Our target is CadC, a bacterial transcriptional regulator of cadmium resistance, with this sequence: MPISEYELVMKAVGDGTRARILKLLENGELCVSDIRKVLFLGQSTVSQHLSLLRKAGLVDIRRQGRRSVYSLTACRSNRYAAPMLALLLGWLGDDSRVRADRRRLARLAKAGGSAPARPTDG

Our starting binder is an antibody Fv: VH: EVQLVESGGGLVQPGGSLRLSCAASGFTLSSYYMHWVRQAPGKGLEWVASINTDDDSTSYADSVKGRFTISADTSKNTAYLQMNSLRAEDTAVYYCARGGSTTDPSDPEYGAFLYWGQGTLVTVSS VL: DIQMTQSPSSLSASVGDRVTITCRASQSILFYLAWYQQKPGKAPKLLIYSASNLASGVPSRFSGSRSGTDFTLTISSLQPEDFATYYCQQDLFGYRVTFGQGTKVEIK

Binder residues are marked HC or LC, for heavy or light chain, and unmarked residues belong to CadC. Numbering runs sequentially along each chain.

The site centers on a CadC loop carrying Thr73 through Arg79, beside a helical surface formed by Ala82, Pro83, Leu85, Ala86 and Leu89. The heavy chain meets the loop, and the light chain spans both. Each design modifies the best so far, which we call the parent sequence. All structures and binding effects here are computed, not measured, and may be mistaken.

## Design 1

We begin with LC Asp91→Ile. The aspartate forms a salt bridge with Arg76 and hydrogen-bonds to it through its backbone. The change is predicted to diminish binding severely, leaving no reliable model of the complex. Isoleucine cannot balance an arginine's charge, so the missing ion pair is the likely cause.

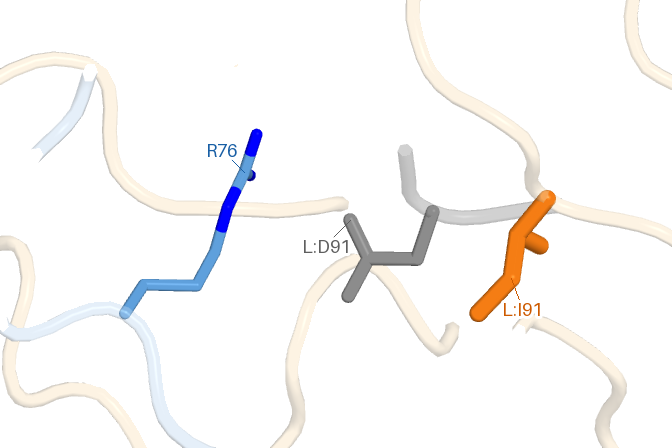
LC Asp91→Ile beside Arg76, with the old side chain gray, the new one orange and the target blue. In every panel, a dashed line is a polar contact in that particular model; a bond that most other predictions lack is treated as absent in the text.

## Design 2

Next comes HC Tyr33→Asp/HC Pro105→Ser/LC Phe93→Thr. The original residues rest against Arg76, Cys75 and Pro83, respectively. This design comes out behind in the prediction.

Yet HC Asp33 gains a salt bridge to Arg76, HC Ser105 still meets Cys75, and LC Thr93 trades the Pro83 contact for a backbone hydrogen bond to Arg76. Perhaps new polar contacts cannot repay lost aromatic packing, but we cannot separate the changes.

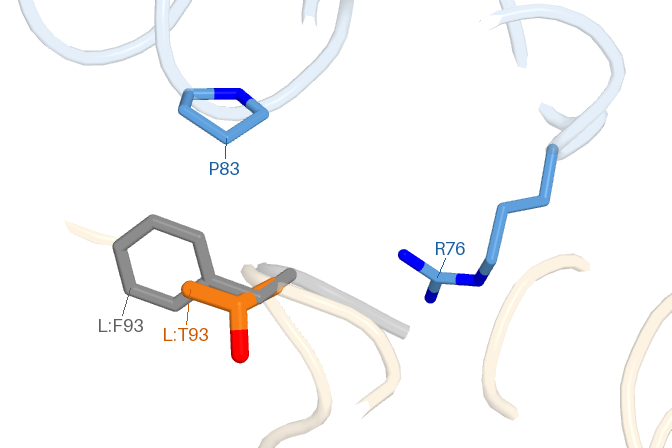
LC Phe93→Thr with target Arg76 and Pro83.

## Design 3

Consider LC Ser52→Pro, where the serine grazes Pro119 and Thr120. The result is inferior by the score. Proline settles against Thr120, but LC Phe31 loses Thr73, suggesting that a stiffer backbone disturbs the neighboring loop.

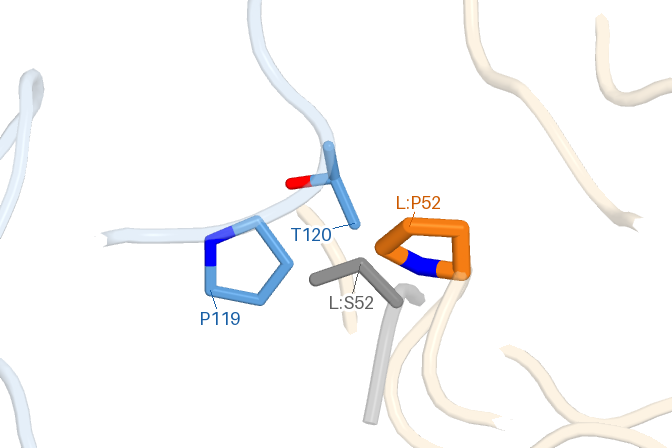
LC Ser52→Pro near target Pro119 and Thr120.

## Design 4

Now take HC Gly100→Tyr/LC Ser28→Gln/LC Asn53→Leu. The glycine brushes Arg76, the serine hydrogen-bonds to the Ala86 backbone, and the asparagine has no lasting contact. The design is predicted to bind far worse, and its placement is uncertain. Crowding near Arg76 or losing the serine's bond could each be responsible.

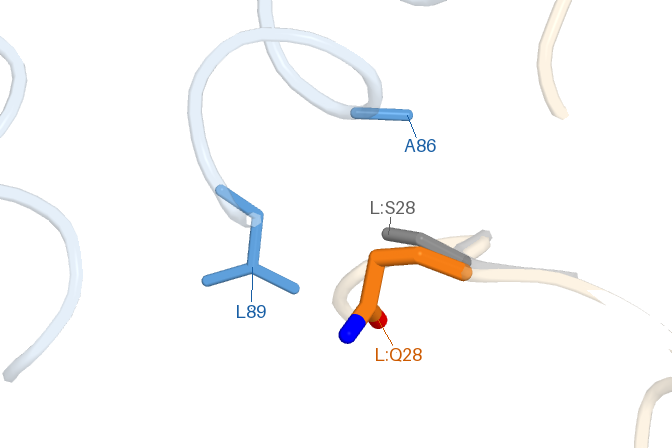
LC Ser28→Gln, overlaid on the parent's pose, with Ala86 and Leu89.

## Design 5

What about LC Leu92→Gly? This leucine lies against Ala82, Pro83 and Ala86, while its backbone hydrogen-bonds to Arg76. The change is predicted to destabilize the complex greatly, and no dependable arrangement emerges. Glycine probably both uncovers the nonpolar patch and loosens the binder's loop.

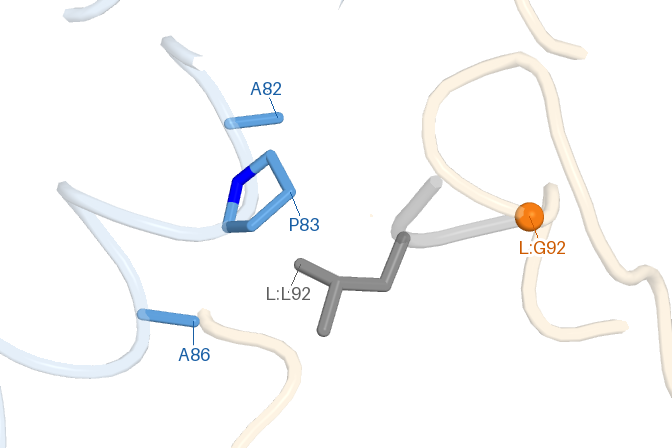
LC Leu92→Gly, superimposed on the parent's pose, with Ala82, Pro83 and Ala86.

## Design 6

Here we have HC Asp55→Thr/LC Tyr32→Phe/LC Gly94→Ile. The aspartate pairs with Arg79, and the glycine skims Arg76. The tyrosine hydrogen-bonds to the Thr73 backbone and contacts Thr73, Arg76 and Ala82.

In the prediction, this design comes out far behind, without a trustworthy structure. It removes both a pairing charge and a bonding hydroxyl, and adds bulk, so no single change can take the blame.

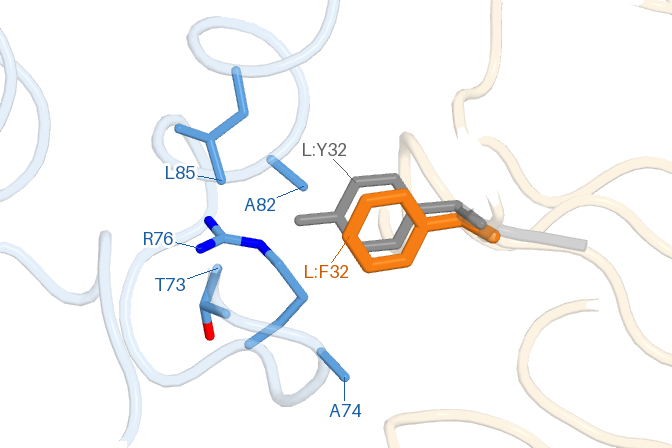
LC Tyr32→Phe among target Thr73, Ala74, Arg76, Ala82 and Leu85.

## Design 7

We move to CDR-H3 for HC Thr102→Asp/HC Pro105→Ser/HC Pro108→Lys. The threonine lightly touches Arg76 and Ser77, the first proline meets Cys75, and the second has no stable partner. Predicted binding is much worse.

HC Asp102 now leans on Ser77, but neither of the other new residues holds a contact. HC Ser101 and LC Leu92 lose their backbone hydrogen bonds to Arg76, which suggests a disturbed fit around that arginine.

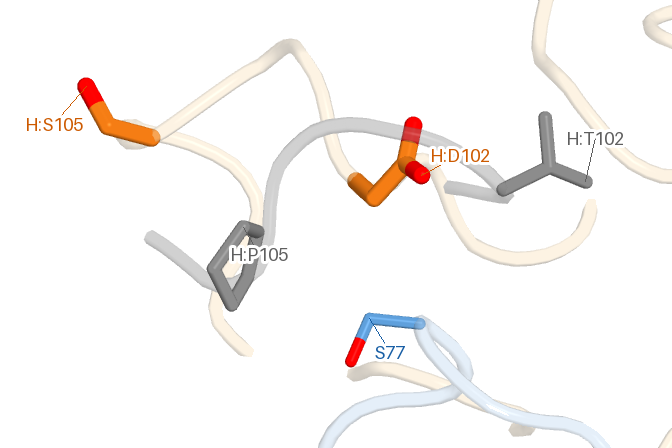
HC Thr102→Asp/HC Pro105→Ser near Ser77, with the parent overlaid on the new pose.

## Design 8

In the same loop, HC Ser101→Asp replaces a residue whose backbone hydrogen-bonds to the backbone of Arg76. By the score, this is far inferior. The aspartate finds no steady partner; its charge or size may shift the loop away.

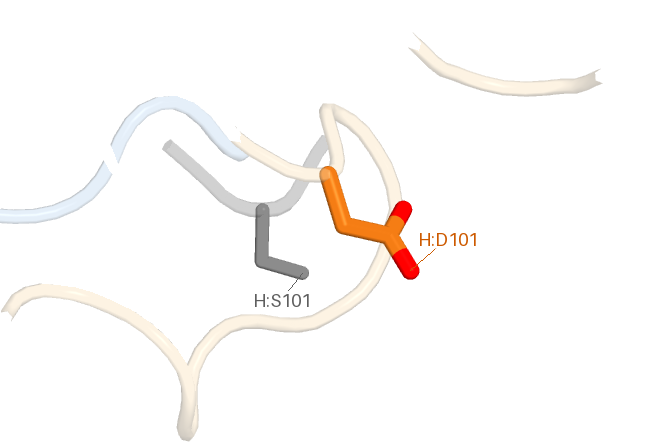
A close view of HC Ser101→Asp, with no target residue near enough to show.

## Design 9

LC Leu30→Trp enlarges a side chain that sits on Leu85, Ala86 and Leu89. The change is predicted to diminish binding. Tryptophan keeps Leu89 and reaches Leu72, but gives up the other helix contacts, while LC Phe31 loses Leu72 and Thr73. The larger ring seems to displace its neighbor.

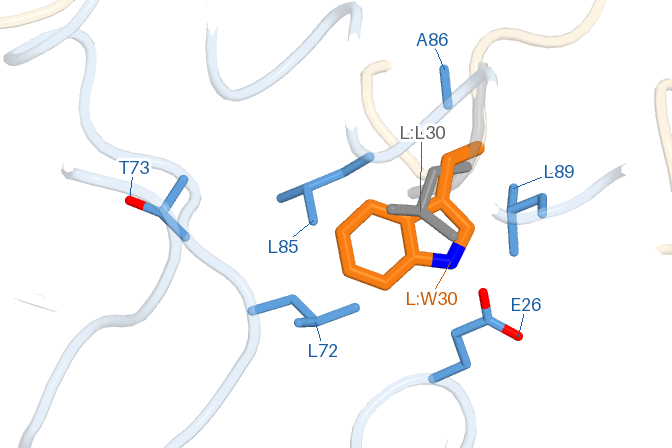
LC Leu30→Trp with target Glu26, Leu72, Thr73, Leu85, Ala86 and Leu89.

## Design 10

With LC Gly94→Leu, we revisit the glycine that only skims Arg76. This design comes out ahead in the prediction and becomes the parent sequence.

Leucine lies against Arg76, plausibly supplying packing that glycine cannot. The similarly sized isoleucine in design 6 may have been undone by its companion changes, or by its different branching.

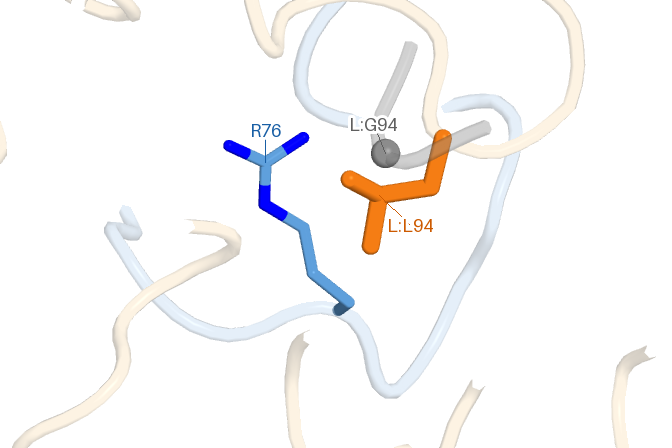
LC Gly94→Leu next to target Arg76.

## Design 11

Now HC Pro108→Lys appears alone, at a position with no persistent target contact. Predicted binding is essentially unchanged, so the parent sequence stays. Lysine finds no partner either, which may explain the indifference, although LC Leu30 loses its contact with Ala86.

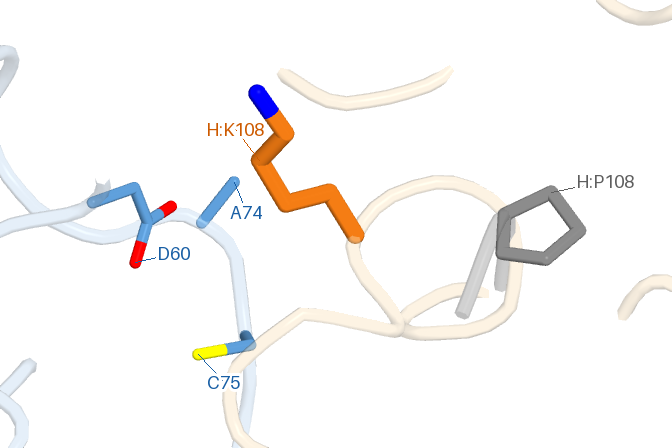
HC Pro108→Lys with Asp60, Ala74 and Cys75, the parent overlaid on the new pose.

## Design 12

Our next combination is HC Asp104→Asn/HC Pro108→Lys/LC Phe93→Tyr. The aspartate grazes Cys75, the proline has no regular contact, and the phenylalanine covers Pro83. Together they are predicted to stabilize the complex, and all three changes enter the parent sequence.

LC Tyr93 keeps an aromatic ring on Pro83, while neither new heavy-chain residue steadily engages CadC. These contacts do not explain the gain.

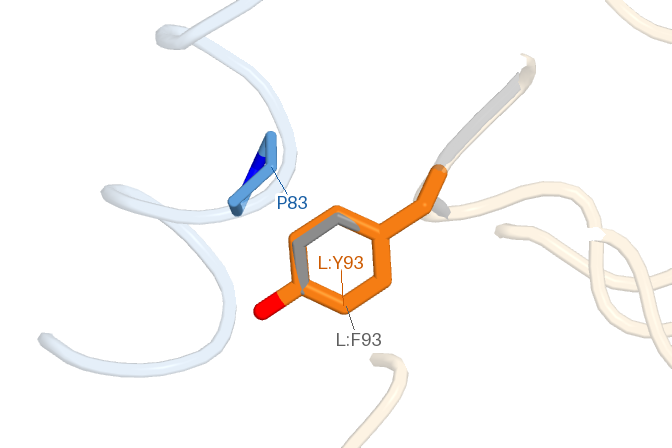
LC Phe93→Tyr beside target Pro83.

## Design 13

LC Ile29→Leu moves a branch on a residue that just reaches Ala86. The design is predicted to bind worse. Leucine's contact is equally faint, and HC Ser101 even regains its backbone bond to Arg76, which the parent sequence lacks. The cause is unclear, though it may involve packing within the antibody.

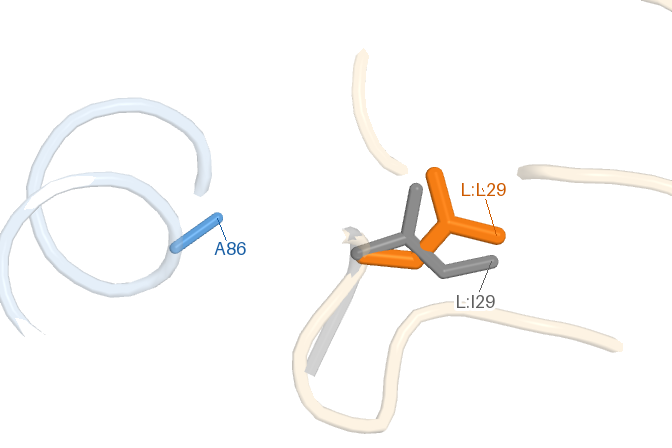
LC Ile29→Leu near target Ala86.

## Design 14

Take LC Tyr32→Phe by itself. In this parent sequence, the tyrosine hydrogen-bonds to the Thr73 backbone and rests on Arg76 and Ala82. The change is predicted to diminish binding sharply, and the binder can no longer be placed reliably.

Only a hydroxyl is gone, which points to its hydrogen bond as an anchor. That loss might also suffice to explain design 6.

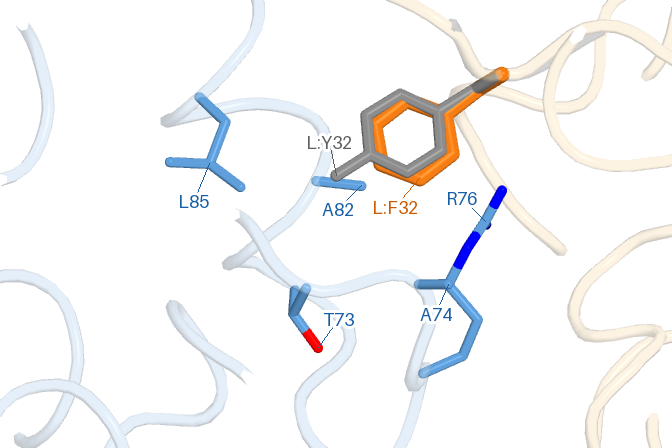
LC Tyr32→Phe, shown with Thr73, Ala74, Arg76, Ala82 and Leu85.

## Design 15

HC Pro105→Ser alters a proline that by now only brushes Cys75. The change is predicted to boost binding, and we keep it.

Serine touches Cys75 just as lightly, so the contacts offer no explanation. Designs 2 and 7 also contain this change; their other changes may mask its benefit, or it may depend on the newer parent sequence.

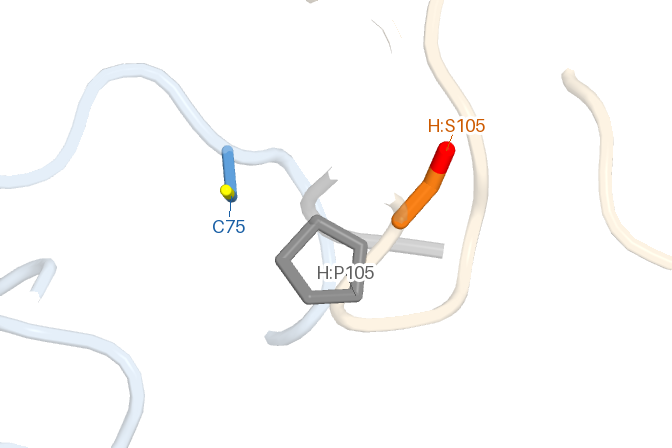
HC Pro105→Ser beside target Cys75.

## The resulting binder

Design 15 is the best overall: VH: EVQLVESGGGLVQPGGSLRLSCAASGFTLSSYYMHWVRQAPGKGLEWVASINTDDDSTSYADSVKGRFTISADTSKNTAYLQMNSLRAEDTAVYYCARGGSTTNSSDKEYGAFLYWGQGTLVTVSS VL: DIQMTQSPSSLSASVGDRVTITCRASQSILFYLAWYQQKPGKAPKLLIYSASNLASGVPSRFSGSRSGTDFTLTISSLQPEDFATYYCQQDLYLYRVTFGQGTKVEIK

It carries HC Asp104→Asn/HC Pro105→Ser/HC Pro108→Lys/LC Phe93→Tyr/LC Gly94→Leu and is predicted to bind far better than the start, with a confidently modelled interface.

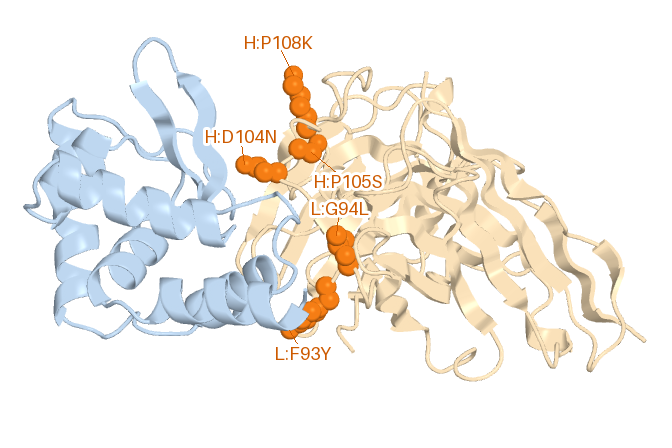
The whole final complex, with CadC pale blue, the binder pale orange and changed side chains as orange spheres.

So what does CadC want? Along its loop, the predictions favor surrounding Arg76 with a negative charge from LC Asp91 and nonpolar packing from LC Leu94. They strongly favor LC Tyr32, whose hydroxyl reaches the Thr73 backbone. On the helix, they favor leucines at LC 30 and 92, and probably an aromatic ring at LC 93.

The modelled interface also has LC Phe31 and HC Tyr110 around Ala74, LC Ser28 bonded to Ala86, HC Asp55 and HC Ser57 holding Arg79, and LC Arg66 paired with Asp121, though none is tested alone.

In CDR-H3, the predictions favor serine at HC 105 in the final setting and disfavor aspartate at HC 101. They also argue against tryptophan at LC 30, leucine at LC 29 and proline at LC 52. Above all, they warn against stripping the charge from LC 91, the side chain from LC 92 or the hydroxyl from LC 32.